Designing a nanobody against a BolA family protein

The nanobody covers one face of a helix on its target, a BolA family transcriptional regulator from Alphaproteobacteria, and reaches across to a neighbouring strand. This surface mixes aliphatic and aromatic side chains with polar and positively charged ones.

Target sequence: MCDGADIMVSIIKIDNKLRSAFHPDYLEVSDDSLAHKGHLNYKQGTVTHIKIKIKSSSFKDKTKISMHQLIYKTLAEEIKMGLHAISIEADE

Starting nanobody: QVQLQESGGGLVQPGGSLRLSCAASGSLDNLILFGWYRQAPGKQREPVAISFTFEDPYYAEPVKGRFTISRDNAQNKVYLQMNSLKPEDTAVYYCWLELVEEEEPSWGQGTQVTVSS

Numbering runs sequentially along each chain, not by an antibody scheme. All structures and changes in binding here are computed predictions, not observations. Each mutant is built on the running best and compared with it.

The first mutant is F52H/F54Y/L99I. In CDR2, F52 rests on the target's K64, I65 and H68, and F54 on its A85, while L99 in CDR3 makes no steady contact. The predicted affinity comes out behind that of the starting design. The mutant has no reliable placement, so the loss cannot be traced to any one replacement.

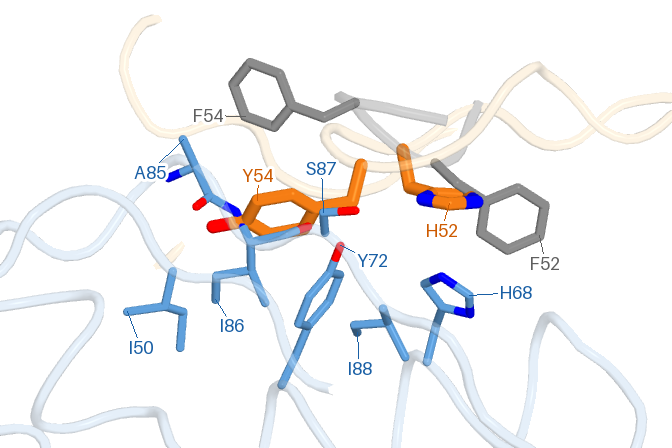
F54Y and F52H laid onto the earlier pose near target H68, Y72 and A85, with old side chains gray, new ones orange and target residues blue. Each close-up shows one of several predicted models, with close polar atoms joined by dashes; only those that persist from model to model count as bonds in the text.

F54Y alone adds a hydroxyl to the ring that lies on the target's A85. With it, the binder is predicted to hold the target far more firmly, and this becomes the running best. Y54 hydrogen-bonds to the target's D32 and H36 and packs against them, H49 to K51, and A85 to S87. The binder's T53 gains hydrogen bonds to target Y72 and the I86 backbone, though F52 leaves I65. The hydroxyl probably anchors the loop by finding polar partners, which suggests that the earlier loss involved F52H or L99I.

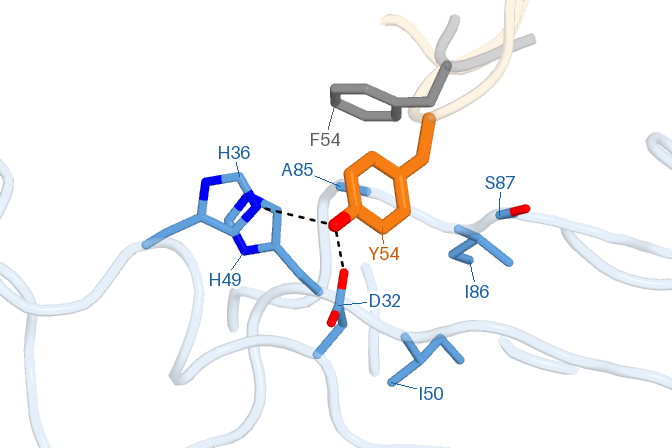
F54Y among target D32, H36, H49 and A85 to S87.

I32L/Y54F/E98M/E102D removes that hydroxyl and also alters CDR1 and CDR3. I32 lies on the target's Y72 and I79, E98 bonds to its Q69 and K73, and the backbone of E102 also bonds to K73. The target is expected to find this a far looser partner. No dependable pose emerges. Undoing the previous gain is a plausible cause, though the other replacements may contribute.

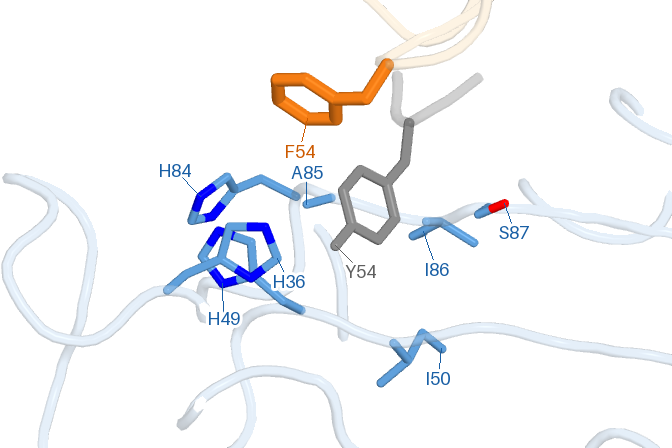
Y54F beside target H36, H49 and H84 to S87.

L33I/F52Q/T53F/Y54W replaces the hydrogen-bonding T53 and Y54, along with L33, on the target's Q69 and Y72, and F52, on its K64 and H68. Following these replacements, the complex shows severely impaired binding in the prediction. The nanobody sits differently: W54 lies on the target helix at Q69, Y72 and K73, I33 keeps Y72, and Q52 and F53 only graze the surface. CDR2 seems to have lost its anchorage on the strand.

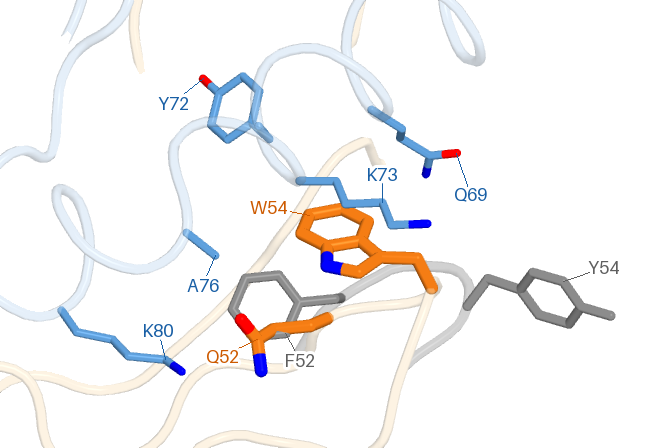
Y54W and F52Q, with the old binder laid onto the new pose, near target Q69, Y72, K73, A76 and K80.

F52T/T53Y/Y54S/E98L changes the same stretch of CDR2 and removes the carboxylate that pairs with the target's K73. Its computed affinity falls far behind the running best. The model cannot place it convincingly, but threonine and serine presumably cover too little of the surface that the rings at 52 and 54 occupied.

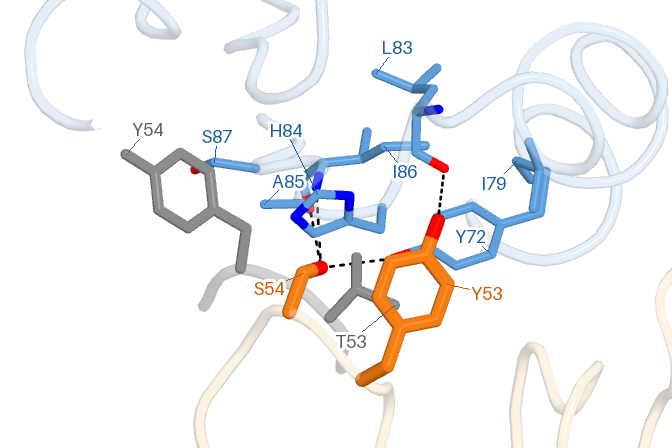
Y54S and T53Y near target Y72, I79 and L83 to S87.

I32L/L33T/Y54L/W96Q again gives up the tyrosine's polar network. Of the other residues, I32 touches the target's Y72 and I79, L33 its Q69 and Y72, and W96 its I65. The binder is predicted to hold the target more firmly, and the whole set is carried forward.

The pose shifts. L54 settles among the target's Y72, I79 and L83 to I86, and its backbone hydrogen-bonds to Y72 and to the backbone of I86, taking over from T53. L32 extends to target K73 and A76, T33 keeps Y72, and Q96 and the framework's Y37 bond to Q69. F52 trades target K64 for I65 and Y72. Leucine appears to suit the largely hydrophobic niche between helix and strand, although this mutant cannot apportion the credit.

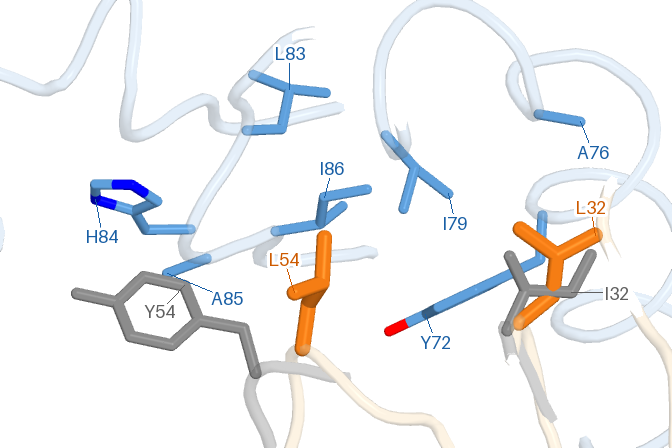
Y54L and I32L, with the old binder laid onto the new pose, near target Y72, A76, I79 and L83 to I86.

L54F puts the original ring where leucine now sits, between the target's Y72 and I86. The target is predicted to find this a much looser partner. F54 packs on the same residues, but its backbone hydrogen bonds are gone, and the binder's E55 and V100 lose packing on target Y72 and K80. The larger, flat side chain probably holds the main chain away from its partners.

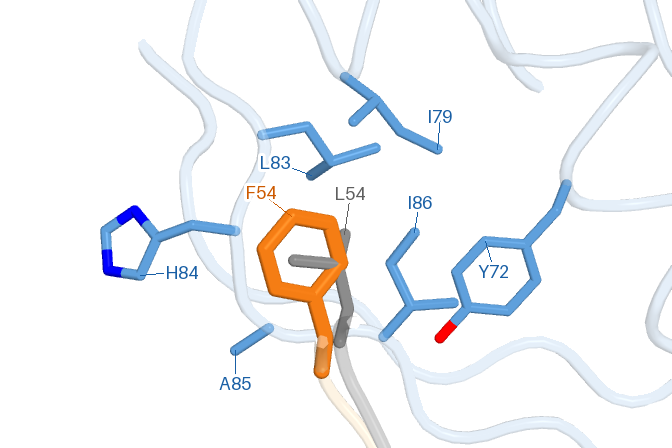
L54F among target Y72, I79 and L83 to I86.

T33I/F52I/L54M/L99I replaces the same leucine, plus T33 on the target's Y72, F52 along its helix from I65 to Y72, and L99, which brushes its K73. Modelled binding is greatly impaired, and no trustworthy pose results. Every incoming side chain is hydrophobic, so shape probably matters here as well as hydrophobicity.

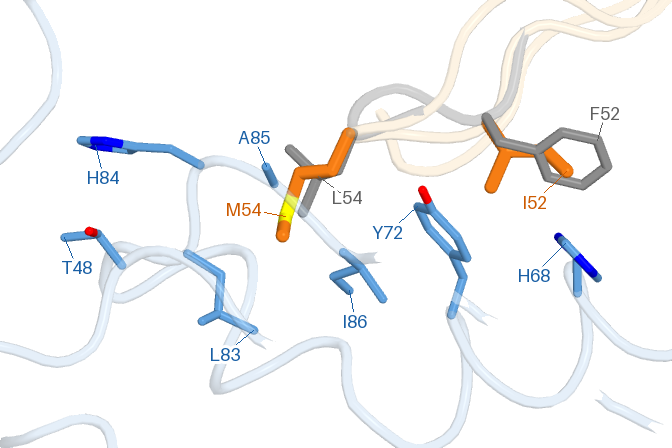
L54M and F52I laid onto the earlier pose near target H68, Y72 and L83 to I86.

In T33L/E98M/E102D, T33 starts on the target's Y72, E98 now only skims its Q69, and E102 bonds through its backbone to K73. The predicted affinity comes out ahead, making this the running best. L33 packs on target Q69 and M98 on K73, D102 keeps the backbone bond, and the binder's E103 gains a salt bridge to K73. In exchange, L32 leaves K73, Y37 loses its bond to Q69, and the binder's I50 leaves I65. A plausible reading is that methionine covers the lysine's aliphatic stem while a carboxylate meets its charge, though no replacement is tested alone.

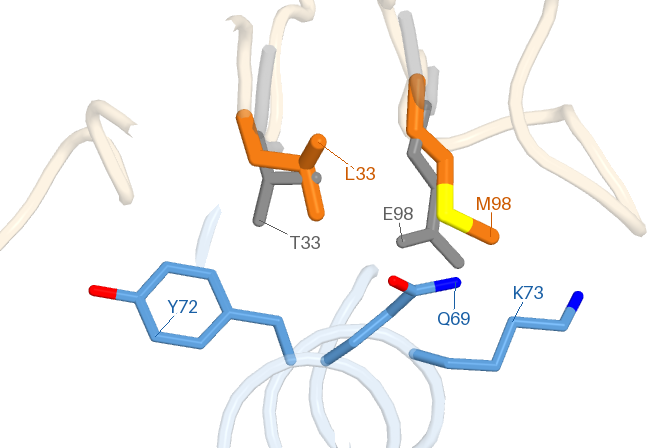
T33L and E98M beside target Q69, Y72 and K73.

L32G/E55G/M98L changes that methionine, along with L32, on the target's Y72, A76 and I79, and E55, which hydrogen-bonds to its H68 and Y72. The binder is expected to hold the target far less firmly. Its position becomes uncertain. The glycines remove interacting side chains and may also make the loops floppier.

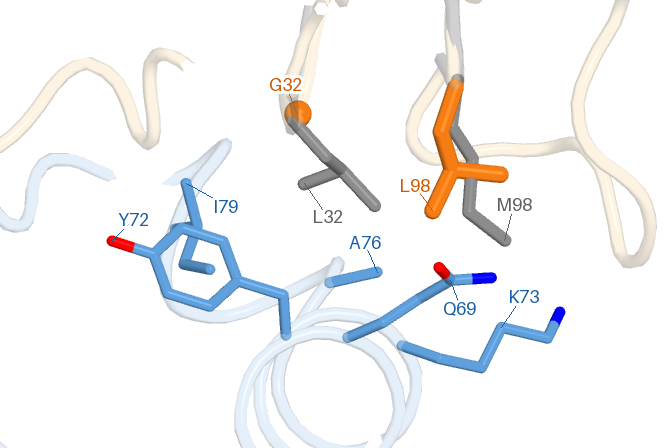
L32G and M98L laid onto the earlier pose near target Y72, K73, A76 and I79.

Y58G/V100S/P105R works around the rim, where Y58 rests on the target's I65, V100 on its A76 and K80, and P105 just reaches its Q69. The model makes this a far looser partner and finds no firm pose. Lost nonpolar cover could be responsible, as could an arginine brought near a lysine-rich helix.

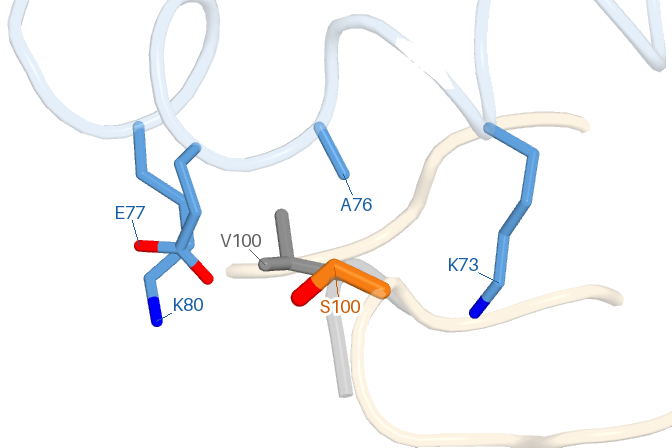
V100S beside target K73, A76, E77 and K80.

E55R reverses the charge of the residue bonded to the target's H68 and Y72. Following it, the complex shows sharply impaired binding in the calculation. R55 still bonds to H68 and packs on Y72, but loses the hydrogen bond to Y72. The neighbouring L54 also loses its hold on Y72, and F52 leaves I65. The binder's D29, Y37 and I50 gain contacts with target K80, Q69 and I65, apparently without compensating. Glutamate probably helps seat CDR2 by accepting a hydrogen bond from the tyrosine, a role arginine cannot fill.

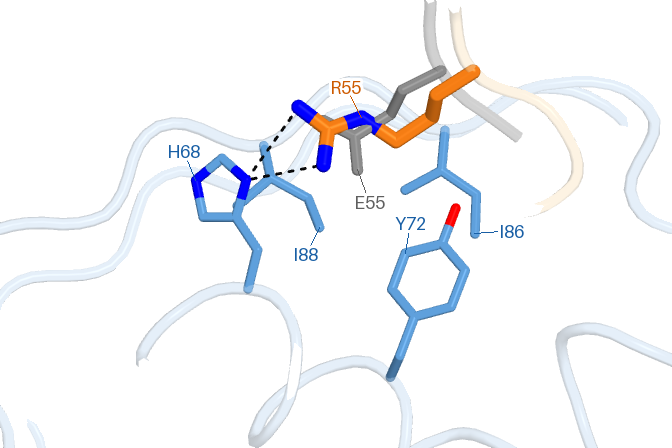
E55R near target H68, Y72, I86 and I88.

L33I/F52Y/T53N/P105L alters L33 on the target's Q69 and F52 along its helix, together with T53 and P105, which lightly touch its Y72 and Q69. The predicted affinity lands far behind the running best. With no credible pose, contacts cannot explain this, though a hydroxyl on the closely packed F52 may be hard to accommodate.

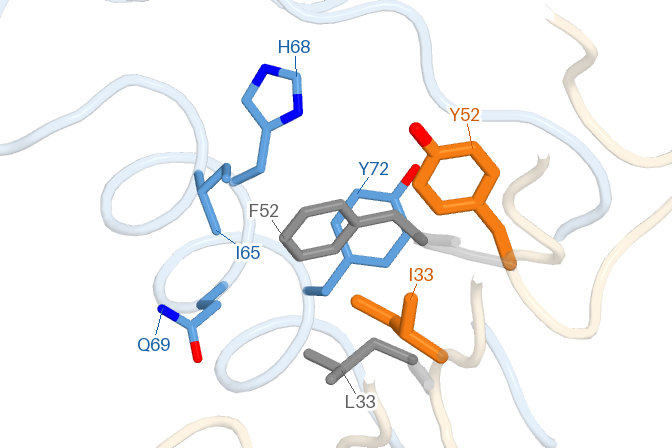
F52Y and L33I beside target I65, H68, Q69 and Y72.

L54F returns in the present background, with leucine still packed in the niche and bonded to the target's Y72 and I86. The binder is predicted to hold the target much less firmly. F54 retains target I79 and L83 to A85 but loses Y72 and I86 altogether, while the binder's I50 regains I65. As before, the ring seems incompatible with the backbone bonds.

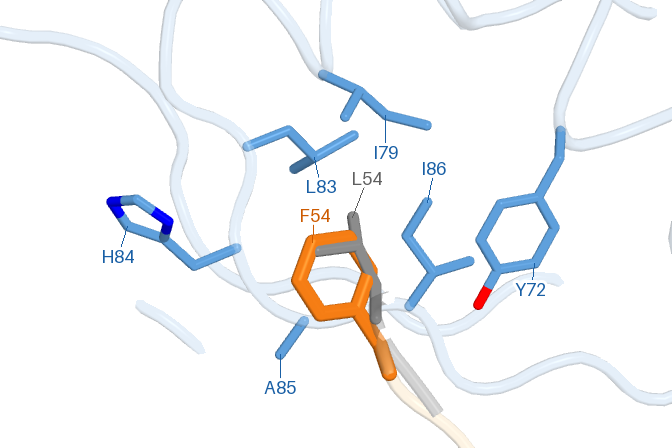
L54F beside target Y72, I79 and L83 to I86.

L54F/Q96W/E101D/E103D combines that replacement with changes in CDR3, where Q96 now grazes the target's Q69, E101 has no steady partner and E103 pairs with its K73. The target is expected to find this a far looser partner. F54 keeps only target H84 and A85, F52 slips from Q69 and Y72 toward K64, and the shorter D103 loses the salt bridge. W96 packs on target I65 and Q69, and D101 pairs with K80, but such gains do not seem to offset a poorly seated CDR2.

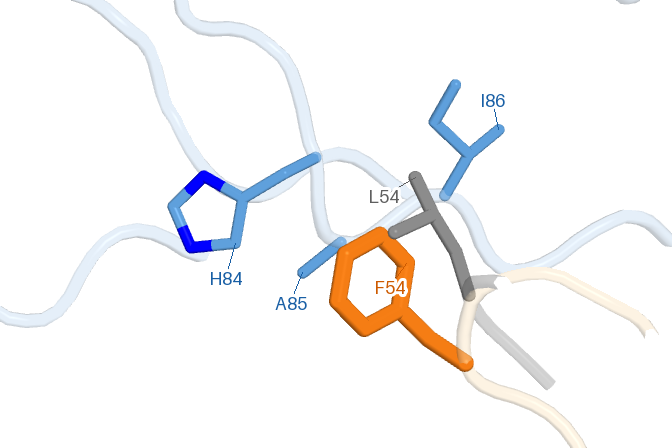
L54F, with the old binder laid onto the new pose, near target H84, A85 and I86.

L32A/L33N/F52Y/L54K replaces the hydrophobic residues that surround the target's Y72 and cover its Q69 and I79. Computed binding is severely impaired, with no settled pose. Less nonpolar surface and a charge in the niche are both likely costs, but they cannot be separated.

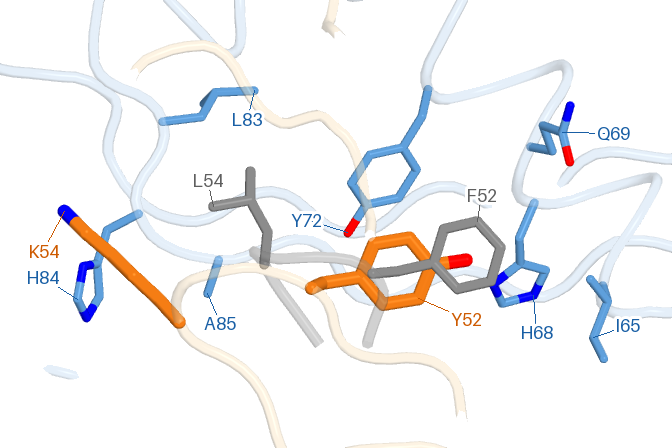
F52Y and L54K laid onto the earlier pose near target I65, H68, Y72 and L83 to A85.

L54Y restores the tyrosine of an earlier running best, replacing the leucine held between the target's Y72 and I86. Its predicted affinity comes out far behind. It has no reliable pose. Tyrosine's earlier benefit probably depended on a pose that reached the target's D32 and H36, and the surrounding replacements may no longer support that arrangement.

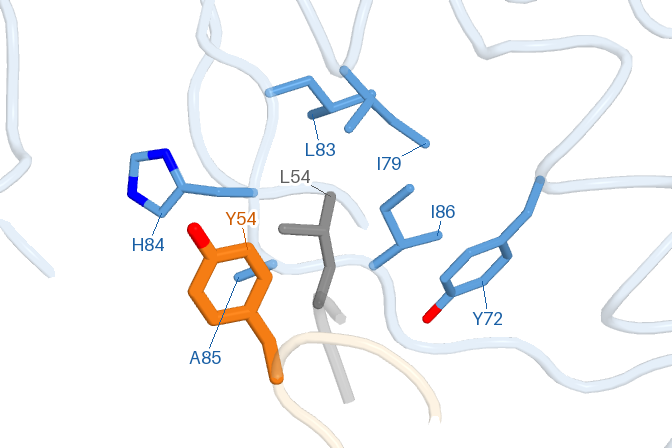
L54Y near target Y72, I79 and L83 to I86.

F52V shrinks the side chain that spans the target's I65, H68, Q69 and Y72. With it, the binder is predicted to hold the target far less firmly. The model finds no convincing placement, probably because valine is too short to bridge successive turns of the helix.

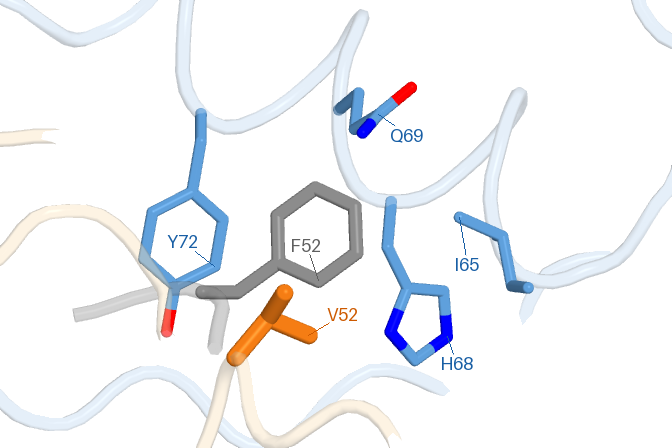
F52V beside target I65, H68, Q69 and Y72.

The best design overall is therefore the one reached with T33L/E98M/E102D. It differs from the start by I32L/F54L/W96Q/E98M/E102D, position 33 having returned to leucine. Its interface is confidently modelled, and its predicted binding is far better than the starting nanobody's.

Final nanobody: QVQLQESGGGLVQPGGSLRLSCAASGSLDNLLLFGWYRQAPGKQREPVAISFTLEDPYYAEPVKGRFTISRDNAQNKVYLQMNSLKPEDTAVYYCQLMLVEDEEPSWGQGTQVTVSS

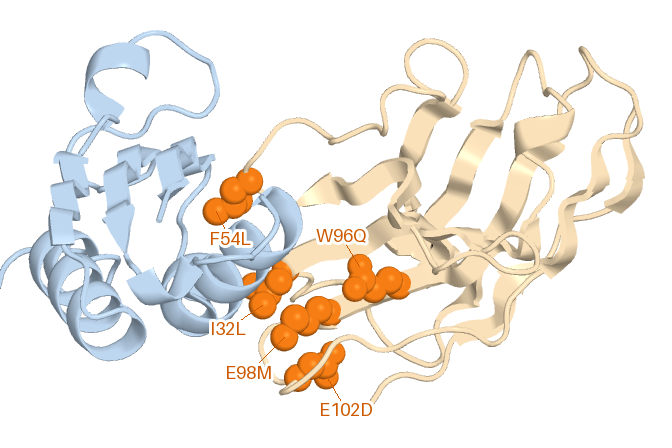
The final complex, with the target pale blue, the binder pale orange and the side chains that differ from the start as orange spheres.

The predictions favor a binder that surrounds the target's Y72 and joins its helix to the adjacent strand. CDR2 has the best-supported requirements: phenylalanine at 52 to lie along the helix, leucine at 54 to fill the niche by target I79 while its backbone bonds to I86, and glutamate at 55 for target H68 and Y72. On less direct evidence, they favor nonpolar side chains at binder positions 32, 33 and 100, tyrosine at 58 over target I65, and methionine at 98 with glutamate at 103 around target K73. In this pose they disfavor an aromatic ring at 54, a small side chain at 52 and arginine at 55. Extra contacts at the rim do not appear to repay the loss of a closely seated CDR2.